# Mutating a minibinder against yeast BUD31

The target was the pre-mRNA-splicing factor BUD31 of Saccharomyces cerevisiae.

Target sequence: MPRIKTRRSKPAPDGFEKIKPTLTDFEIQLRDAQKDKSSKLAAKSNEQLWEIMQLHHQRSRYIYTLYYKRKAISKDLYDWLIKEKYADKLLIAKWRKTGYEKLCCLRCIQKNETNNGSTCICRVPRAQLEEEARKKGTQVSFHQCVHCGCRGCASTD

Starting binder sequence: QKLSDEEEDRVMLESFSIRRRWLRGGKEAKERARKEIIELARKYRKYFESPANRELVKRMVTQ

Computed backbone of the complex, before any changes:
């Protein structure tokens, strides 16, 4: 969570005001999603938990794109955003590595966070799943990421 | 079929801009933004098939 509500944060570097509206919109969406999760009806839905994870992913992707792809924010602003927890530093680091450019979440590549002790099924390229099903004469079976609901995040997808 | 990395970046940034206008606008601005996101999703269907990107459209259309 960003530290915007506390007095512990240092003043934002130049450029923050241009992106602050978008970051505030993410904060509002996260607060709305968290309220839905805590209701008894919403607590029975994986979609509510997945929504929260997807919003964190989107916010991180926004900052990653601005800094690494578009060069639209300074290093000082980027470093400040990371320090204030606006984005997931480790996830962004993975996006910069070949093969992980579209990784949906870090838990999909951690053995202790998957059902079979290997990478999550959402990491398997769609073309590979389709070819394996064709060879066996079965239907393609896509499993959503248990952590965020992703249906595929291989870089070739 | 597959968007270039540059096209994906542009679509992503445009979708966030549309959502910003939807969140901040009155009734008429929200309706315009809803139409814009639907048209963006029609043009870039592959991008919005992912759950994360689809959820952005879904929230604007259903609220």
């Amino acid at each position: 969570m960003p530290r915007i509500k506390t007095r512990r944060s240092k003043p934002a570097p130049d450029g923050f005001e241009k992106i602050k509206p978008t970051l505030t919109d993410f904060e509002i969406q996260l607060r709305d999603a968290q309220k839905d999760k805590s209701s008894k009806l919403a607590a029975k839905s994986n979609e509510q938990l997945w929504e929260i994870m997807q919003l964190h992913h989107q916010r991180s992707r926004y900052i990653y794109t601005l800094y690494y792809k578009r060069k639209a924010i300074s290093k000082d602003l980027y470093d400040w955003l990371i320090k204030e927890k606006y984005a997931d530093k480790l996830l962004i680091a993975k996006w910069r590595k070949t093969g992980y450019e579209k990784l949906c979440c870090l838990r999909c590549i951690q053995k202790n966070e998957t059902n079979n002790g290997s990478t999550c099924i959402c990491r398997v390229p769609r073309a590979q799943l389709e070819e394996e099903a064709r060879k066996k004469g079965t239907q393609v079976s896509f499993h959503q990421c248990v952590h965020c609901g992703c249906r595929g995040c291989a870089s070739t997808d | 079929q597959k968007l270039s990395d540059e096209e994906e970046d542009r679509v992503m940034l445009e979708s966030f801009s549309i959502r910003r206008r939807w969140l901040r606008g009155g009734k008429e601005a929200k309706e315009r933004a809803r139409k814009e996101i639907i048209e963006l999703a029609r043009k870039y269907r592959k991008y919005f098939e992912s759950p994360a990107n689809r959820e952005l459209v879904k929230r604007m259309v259903t609220q």

Every structure and binding outcome described here was predicted by computation rather than measured.

## Candidate 1: Glu8Asp, Arg24Lys and Ala52His

In the starting design, the first baseline, binder Glu8 formed a salt bridge with target Lys102, and Arg24 grazed target Pro21 and Asp25. Binder Ala52 rested against target Gln54 and made a backbone hydrogen bond to Gln58.

The variant's predicted grip on the target was looser than before, and the mutations were dropped. No reliable binding arrangement emerged. A shortened acid at position 8 or crowding at position 52 might have contributed, but neither was tested separately.

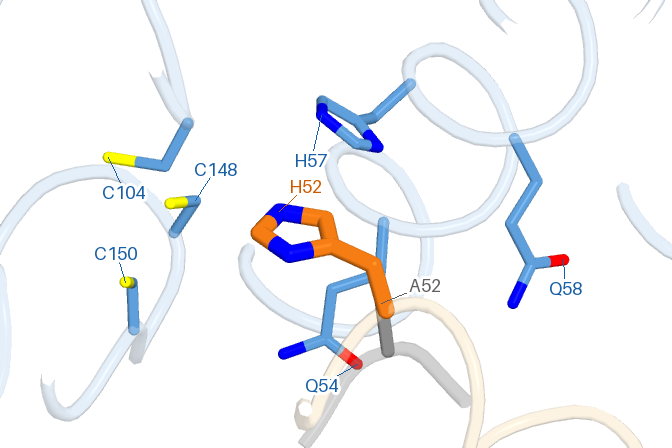
Binder Ala52His near target Gln54, His57 and Gln58, with the old side chain gray, the new one orange and target residues blue. Dashes in these pictures mark polar contacts in a single prediction; some don't hold up in repeat predictions, and the text doesn't count them.

## Candidate 2: Asp5Glu

Binder Asp5, early in the first helix, made only marginal contact with target Lys69.

The computed outcome for engagement of the target was essentially no change, so the baseline stood. Glutamate kept the charge and still only brushed Lys69, which probably explained the similar result despite small contact changes elsewhere.

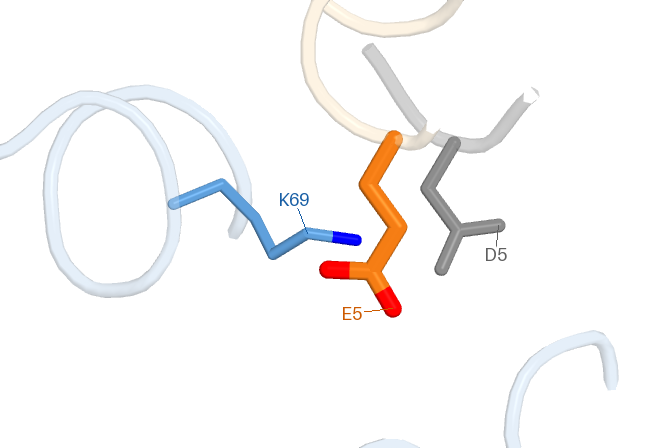
Binder Asp5Glu beside target Lys69.

## Candidate 3: Leu13Lys, Arg19Phe and Pro51Ser

On the binder's first helix, Leu13 lay against target Tyr62 and Arg70, and Arg19 hydrogen-bonded to target Gln29. On its fourth helix, Pro51 met the target loop from Gly149 to Arg151.

These mutations left the binder's modelled hold far looser than the baseline's and were discarded. The binder could not be placed with confidence. Plausible causes included a new charge at a hydrophobic contact, a missing hydrogen-bond donor and the loss of proline's rigidity.

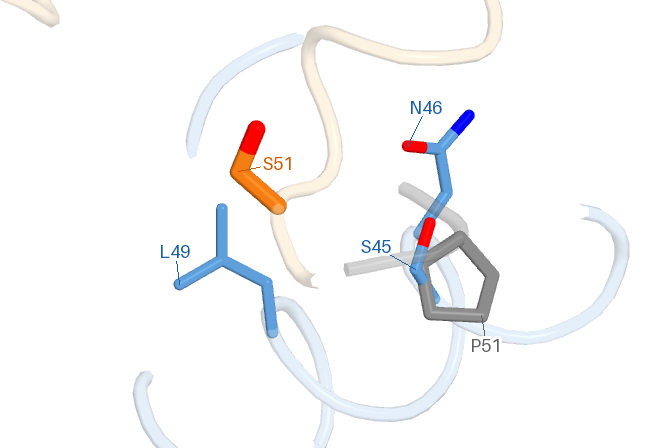
Binder Pro51Ser near target Ser45, Asn46 and Leu49, with the old binder superimposed on the new pose.

## Candidate 4: Lys2Arg, Phe16Ile and Leu23Arg

Lys2, in the binder's opening loop, hydrogen-bonded to the backbone of target Ser155 and lay near the like-charged Lys102. In the first helix, Phe16 contacted target Phe26, Gln58 and Tyr62, while Leu23 leaned on target Asp25.

The combination was predicted to be a far better binder and became the baseline. Arg23 formed a salt bridge with target Asp25 and lay along Ile28 and Gln29. Ile16 retained both aromatic partners, and Arg2 remained near target Lys102. Elsewhere, binder Glu6 paired with target Arg70, and binder Met12 and Arg19 reached target Gln58. Replacing a hydrophobic group beside an acid with a positive one was an attractive explanation, although no mutation was isolated.

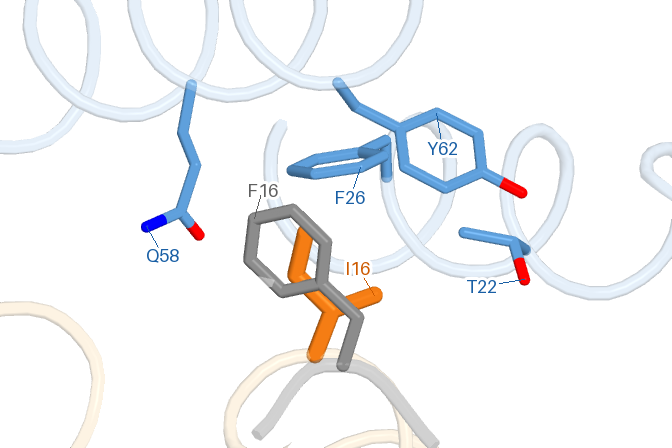
Binder Phe16Ile among target Thr22, Phe26, Gln58 and Tyr62.

## Candidate 5: Glu8Gln, Arg23Ala and Arg24Lys

Binder Glu8 and Arg23 formed salt bridges with target Lys102 and Asp25, respectively, whereas binder Arg24 only skimmed target Pro21.

The mutations greatly destabilized the modelled complex and were rejected. Gln8 scarcely reached target Lys102, and neither Ala23 nor Lys24 kept a consistent contact. The lost charge pairs probably mattered, even though binder Arg20 took up a salt bridge with target Asp25.

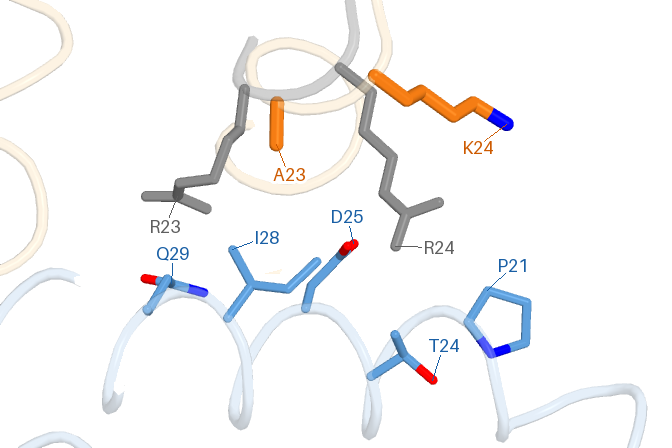
Binder Arg23Ala and Arg24Lys opposite target Pro21, Asp25, Ile28 and Gln29.

## Candidate 6: Glu49Ser

Glu49, in the binder's third helix, made a backbone hydrogen bond to target Arg151.

The mutation was predicted to enhance affinity and entered the baseline. Ser49 hardly touched Arg151, so the contacts did not explain the gain.

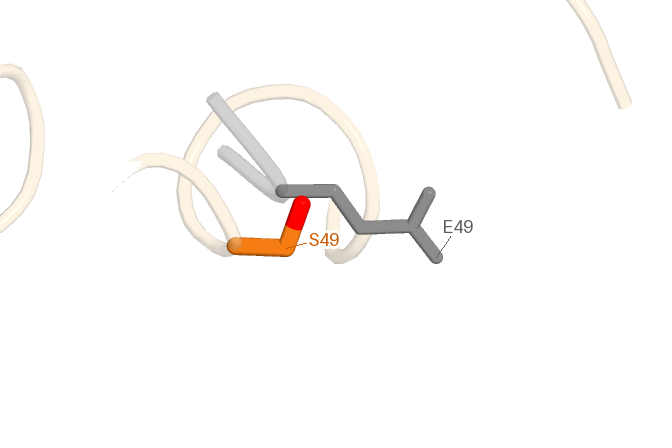
Binder Glu49Ser, with no target residue close enough to be drawn.

## Candidate 7: Asn53Met

Asn53, in the binder's fourth helix, hydrogen-bonded to target Gln54.

The variant's computed grip was neither appreciably tighter nor looser, and the baseline was retained. Met53 packed against Gln54, perhaps trading a polar interaction for a nonpolar one of similar value. Nearby, target Arg151 lost contact with binder Pro51 but met binder Ser49 and Ser50.

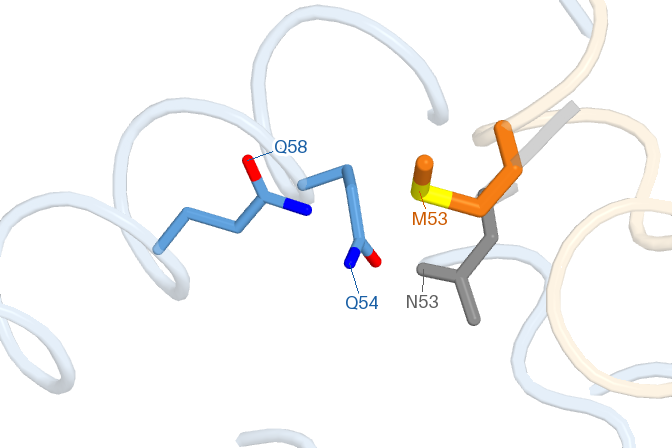
Binder Asn53Met beside target Gln54 and Gln58.

## Candidate 8: Arg19Thr, Arg20Val and Pro51Glu

Binder Arg19 hydrogen-bonded to target Gln29 and Gln58. Its neighbor Arg20 touched target Pro21 and Asp25 and hydrogen-bonded to Thr22, while binder Pro51 sat against target Trp50 and Arg151.

The predicted result for target engagement was a large loss, and the candidate was set aside. Thr19 seemed too short to preserve arginine's hydrogen bonds, and Val20 offered packing alone. Binder Glu51 gained a salt bridge with target Arg151 but approached the like-charged target Glu47, which may have offset the benefit.

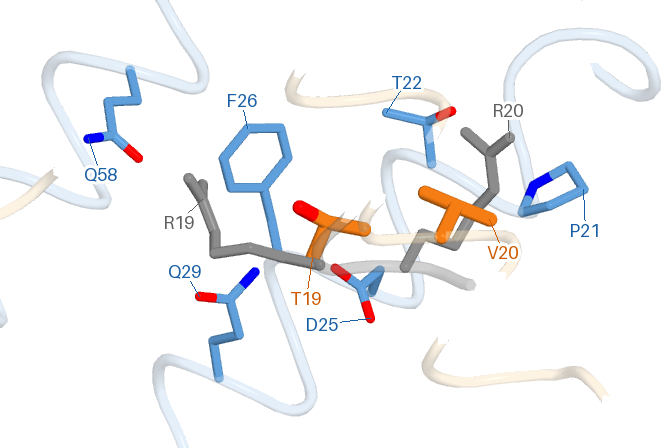
Binder Arg20Val and Arg19Thr near target Pro21, Thr22, Asp25, Gln29 and Gln58.

## Candidate 9: Arg23Ala, Pro51Asn and Glu55Tyr

In this baseline, binder Arg23 paired with both target Asp25 and Asp32. Binder Pro51 contacted target Trp50 and Arg151, and binder Glu55 lay against another acid, target Glu51.

The mutations left the expected hold on the target much looser and were not kept. The binder shifted, with Asn51 hydrogen-bonding to the target backbone at Lys102 and Gly152, and binder Tyr55 meeting target Gln58. Ala23 merely packed against target Asp25. Any relief of repulsion at position 55 was apparently outweighed by the other changes.

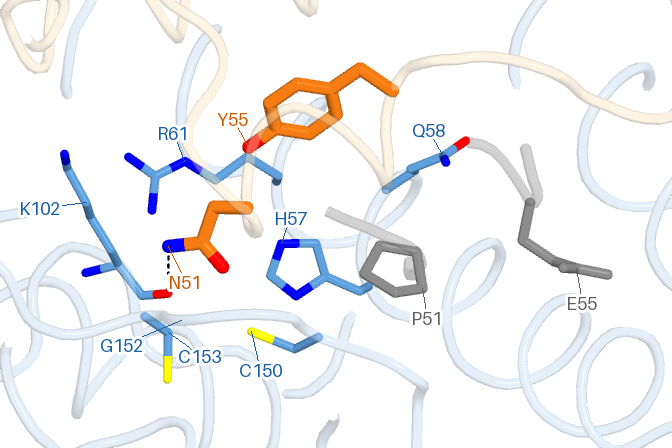
Binder Pro51Asn and Glu55Tyr near target Gln58, Lys102, Gly152 and Cys153, with the old binder superimposed on the new pose.

## Candidate 10: Leu13Asp, Arg20Tyr and Arg59His

Binder Leu13 rested on target Tyr62, and binder Arg20 engaged target Pro21, Thr22 and Asp25. Arg59, in the binder's fourth helix, formed salt bridges with target Asp36 and Glu51.

The prediction was of a far worse binder, so the baseline stayed. No dependable pose was found. Aspartate would be a poor partner for an aromatic surface, and the shorter, mostly neutral histidine a poor substitute between acids, but these explanations remained conjecture.

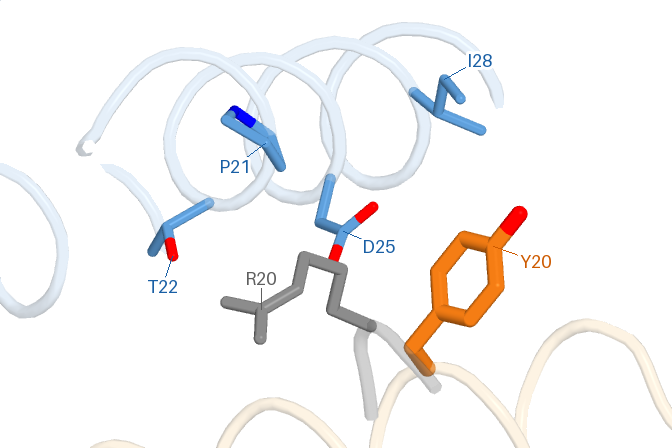
Binder Arg20Tyr near target Pro21, Thr22, Asp25 and Ile28.

## Candidate 11: Asp5Glu, Ser49Ala and Asn53Met

Binder Asp5 by now formed a salt bridge with target Lys102. Binder Ser49 grazed target Arg151, and binder Asn53 hydrogen-bonded to target Gln54.

Together the mutations slightly stabilized the predicted complex, giving a new baseline. Glu5 formed salt bridges with target Arg61 and Lys69 and touched Glu101, while target Lys102 gained a backbone hydrogen bond with binder Leu3. Ala49 stayed peripheral, and Met53 lay against target Gln54. Glutamate's longer reach may have helped here. However, Asp5Glu and Asn53Met had each appeared neutral on earlier baselines and Ser49Ala was untested alone, so the gain could not be assigned.

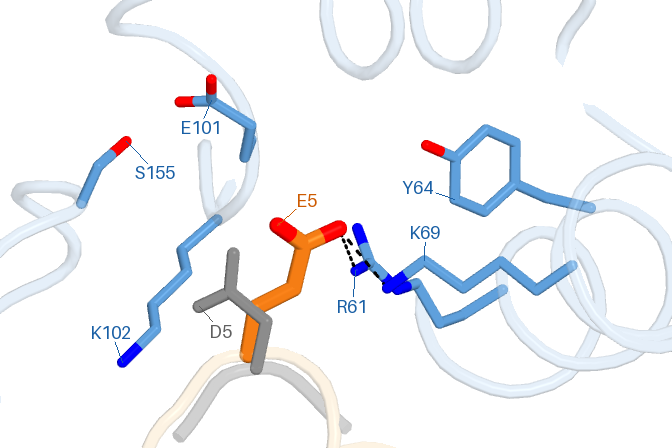
Binder Asp5Glu among target Arg61, Lys69, Glu101 and Lys102.

## Candidate 12: Arg2Tyr, Ile16Ser and Met53Ala

Binder Arg2 hydrogen-bonded to the backbone of target Thr156. Binder Ile16 nestled against target Phe26 and Tyr62, and binder Met53 against target Gln54.

The set was predicted to reduce affinity sharply and was abandoned. It yielded no trustworthy arrangement to inspect. A small polar serine probably suited the aromatic patch poorly, though the other mutations could also have contributed.

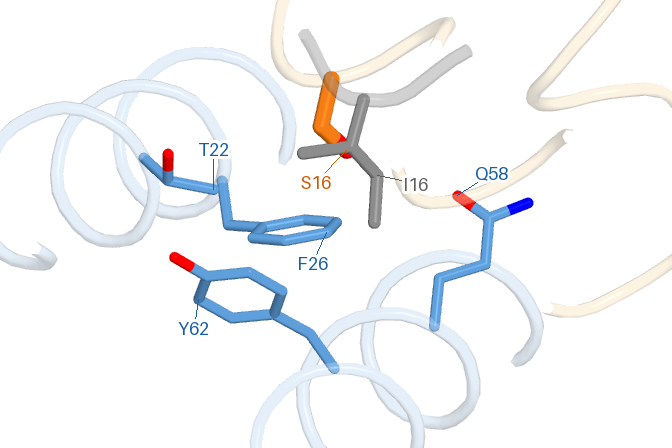
Binder Ile16Ser among target Thr22, Phe26, Gln58 and Tyr62.

## Candidate 13: Arg2Leu, Arg23Ala and Ala52Phe

Binder Arg2 engaged target Thr156, and binder Arg23 spanned target Asp25, Ile28 and Gln29. Binder Ala52 abutted target Trp50 and Gln54.

The variant's modelled grip was looser than the baseline's, and it was not adopted. Leu2 touched target Asp157, and Phe52 spread across target Glu51, Gln54, Leu55 and Gln58. Ala23 lost steady contact, although binder Arg24 paired with target Asp25. Broader packing at position 52 apparently could not compensate for the missing arginines.

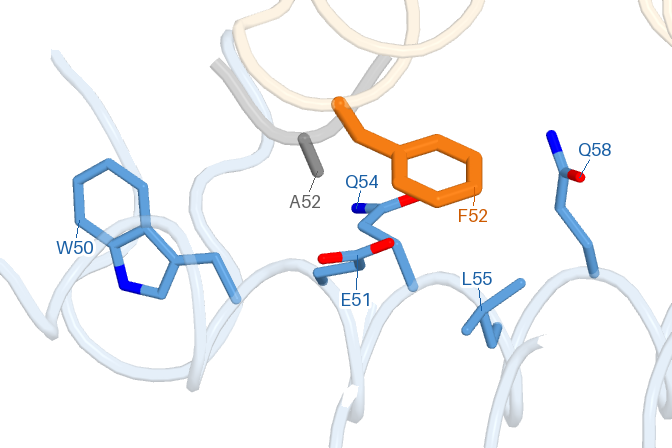
Binder Ala52Phe against target Trp50, Glu51, Gln54, Leu55 and Gln58.

## Candidate 14: Arg10Asp

Arg10, in the binder's first helix, lay at the edge of contact with target Arg70.

The computed effect on engagement was essentially no change, and the mutation was not carried forward. Asp10 formed a salt bridge with target Arg70, but neighboring binder Asp9 lost its bridge to target Lys69. Binder Arg2 also met both an attractive target charge, Glu130, and a repulsive one, Arg126. These changes may have cancelled.

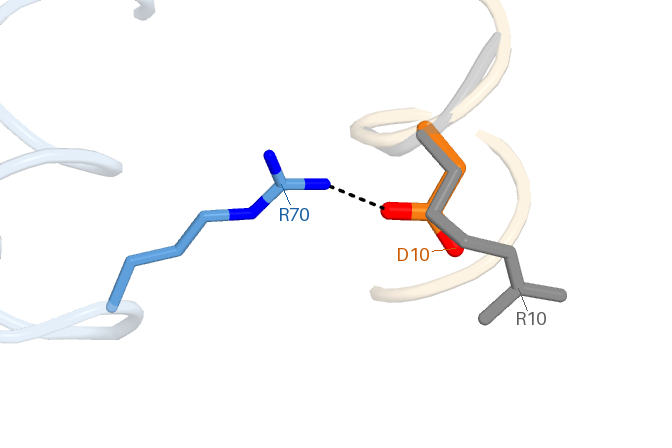
Binder Arg10Asp beside target Arg70.

## The design with Lys2Arg, Asp5Glu, Phe16Ile, Leu23Arg, Glu49Ala and Asn53Met

Candidate 11 was the best overall. Its interface was modelled with confidence, and it was predicted to bind far better than the starting design.

Final binder sequence: QRLSEEEEDRVMLESISIRRRWRRGGKEAKERARKEIIELARKYRKYFASPAMRELVKRMVTQ

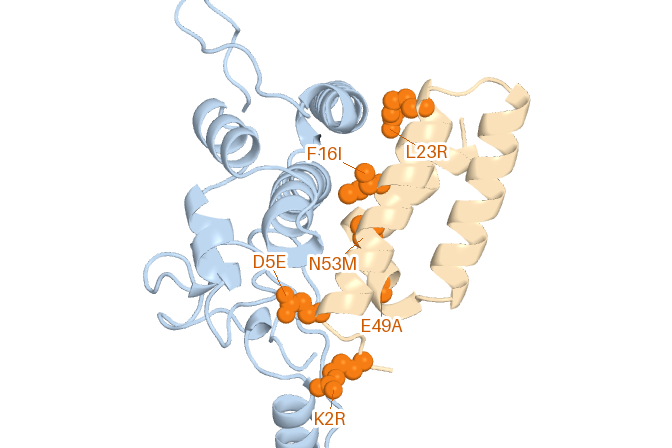
The final complex, with the target pale blue, the binder pale orange and side chains that differ from the start as orange spheres.

On the binder's first helix, the predictions favored hydrophobic side chains at positions 13 and 16, facing the target's Phe26 and Tyr62 patch. They also favored long hydrogen-bond donors at 19 and 20, toward target Gln29, Gln58 and Thr22, and arginine at 23, beside target Asp25. Acids at binder positions 5, 8 and 9 complemented the target's basic Arg61, Lys69 and Lys102.

Elsewhere, the favored binder had a small residue at 49, Pro51 and Ala52 at the target's Trp50 and Gln54 surface, and Arg59 paired with target Asp36 and Glu51.

The predictions argued against charge at binder position 13, serine at 16, alanine at 23, and replacement of Glu8, Arg19, Arg20 or Pro51. Each was tested only alongside other mutations, so the warnings were strongest where predicted losses recurred, as with Arg23 and Pro51.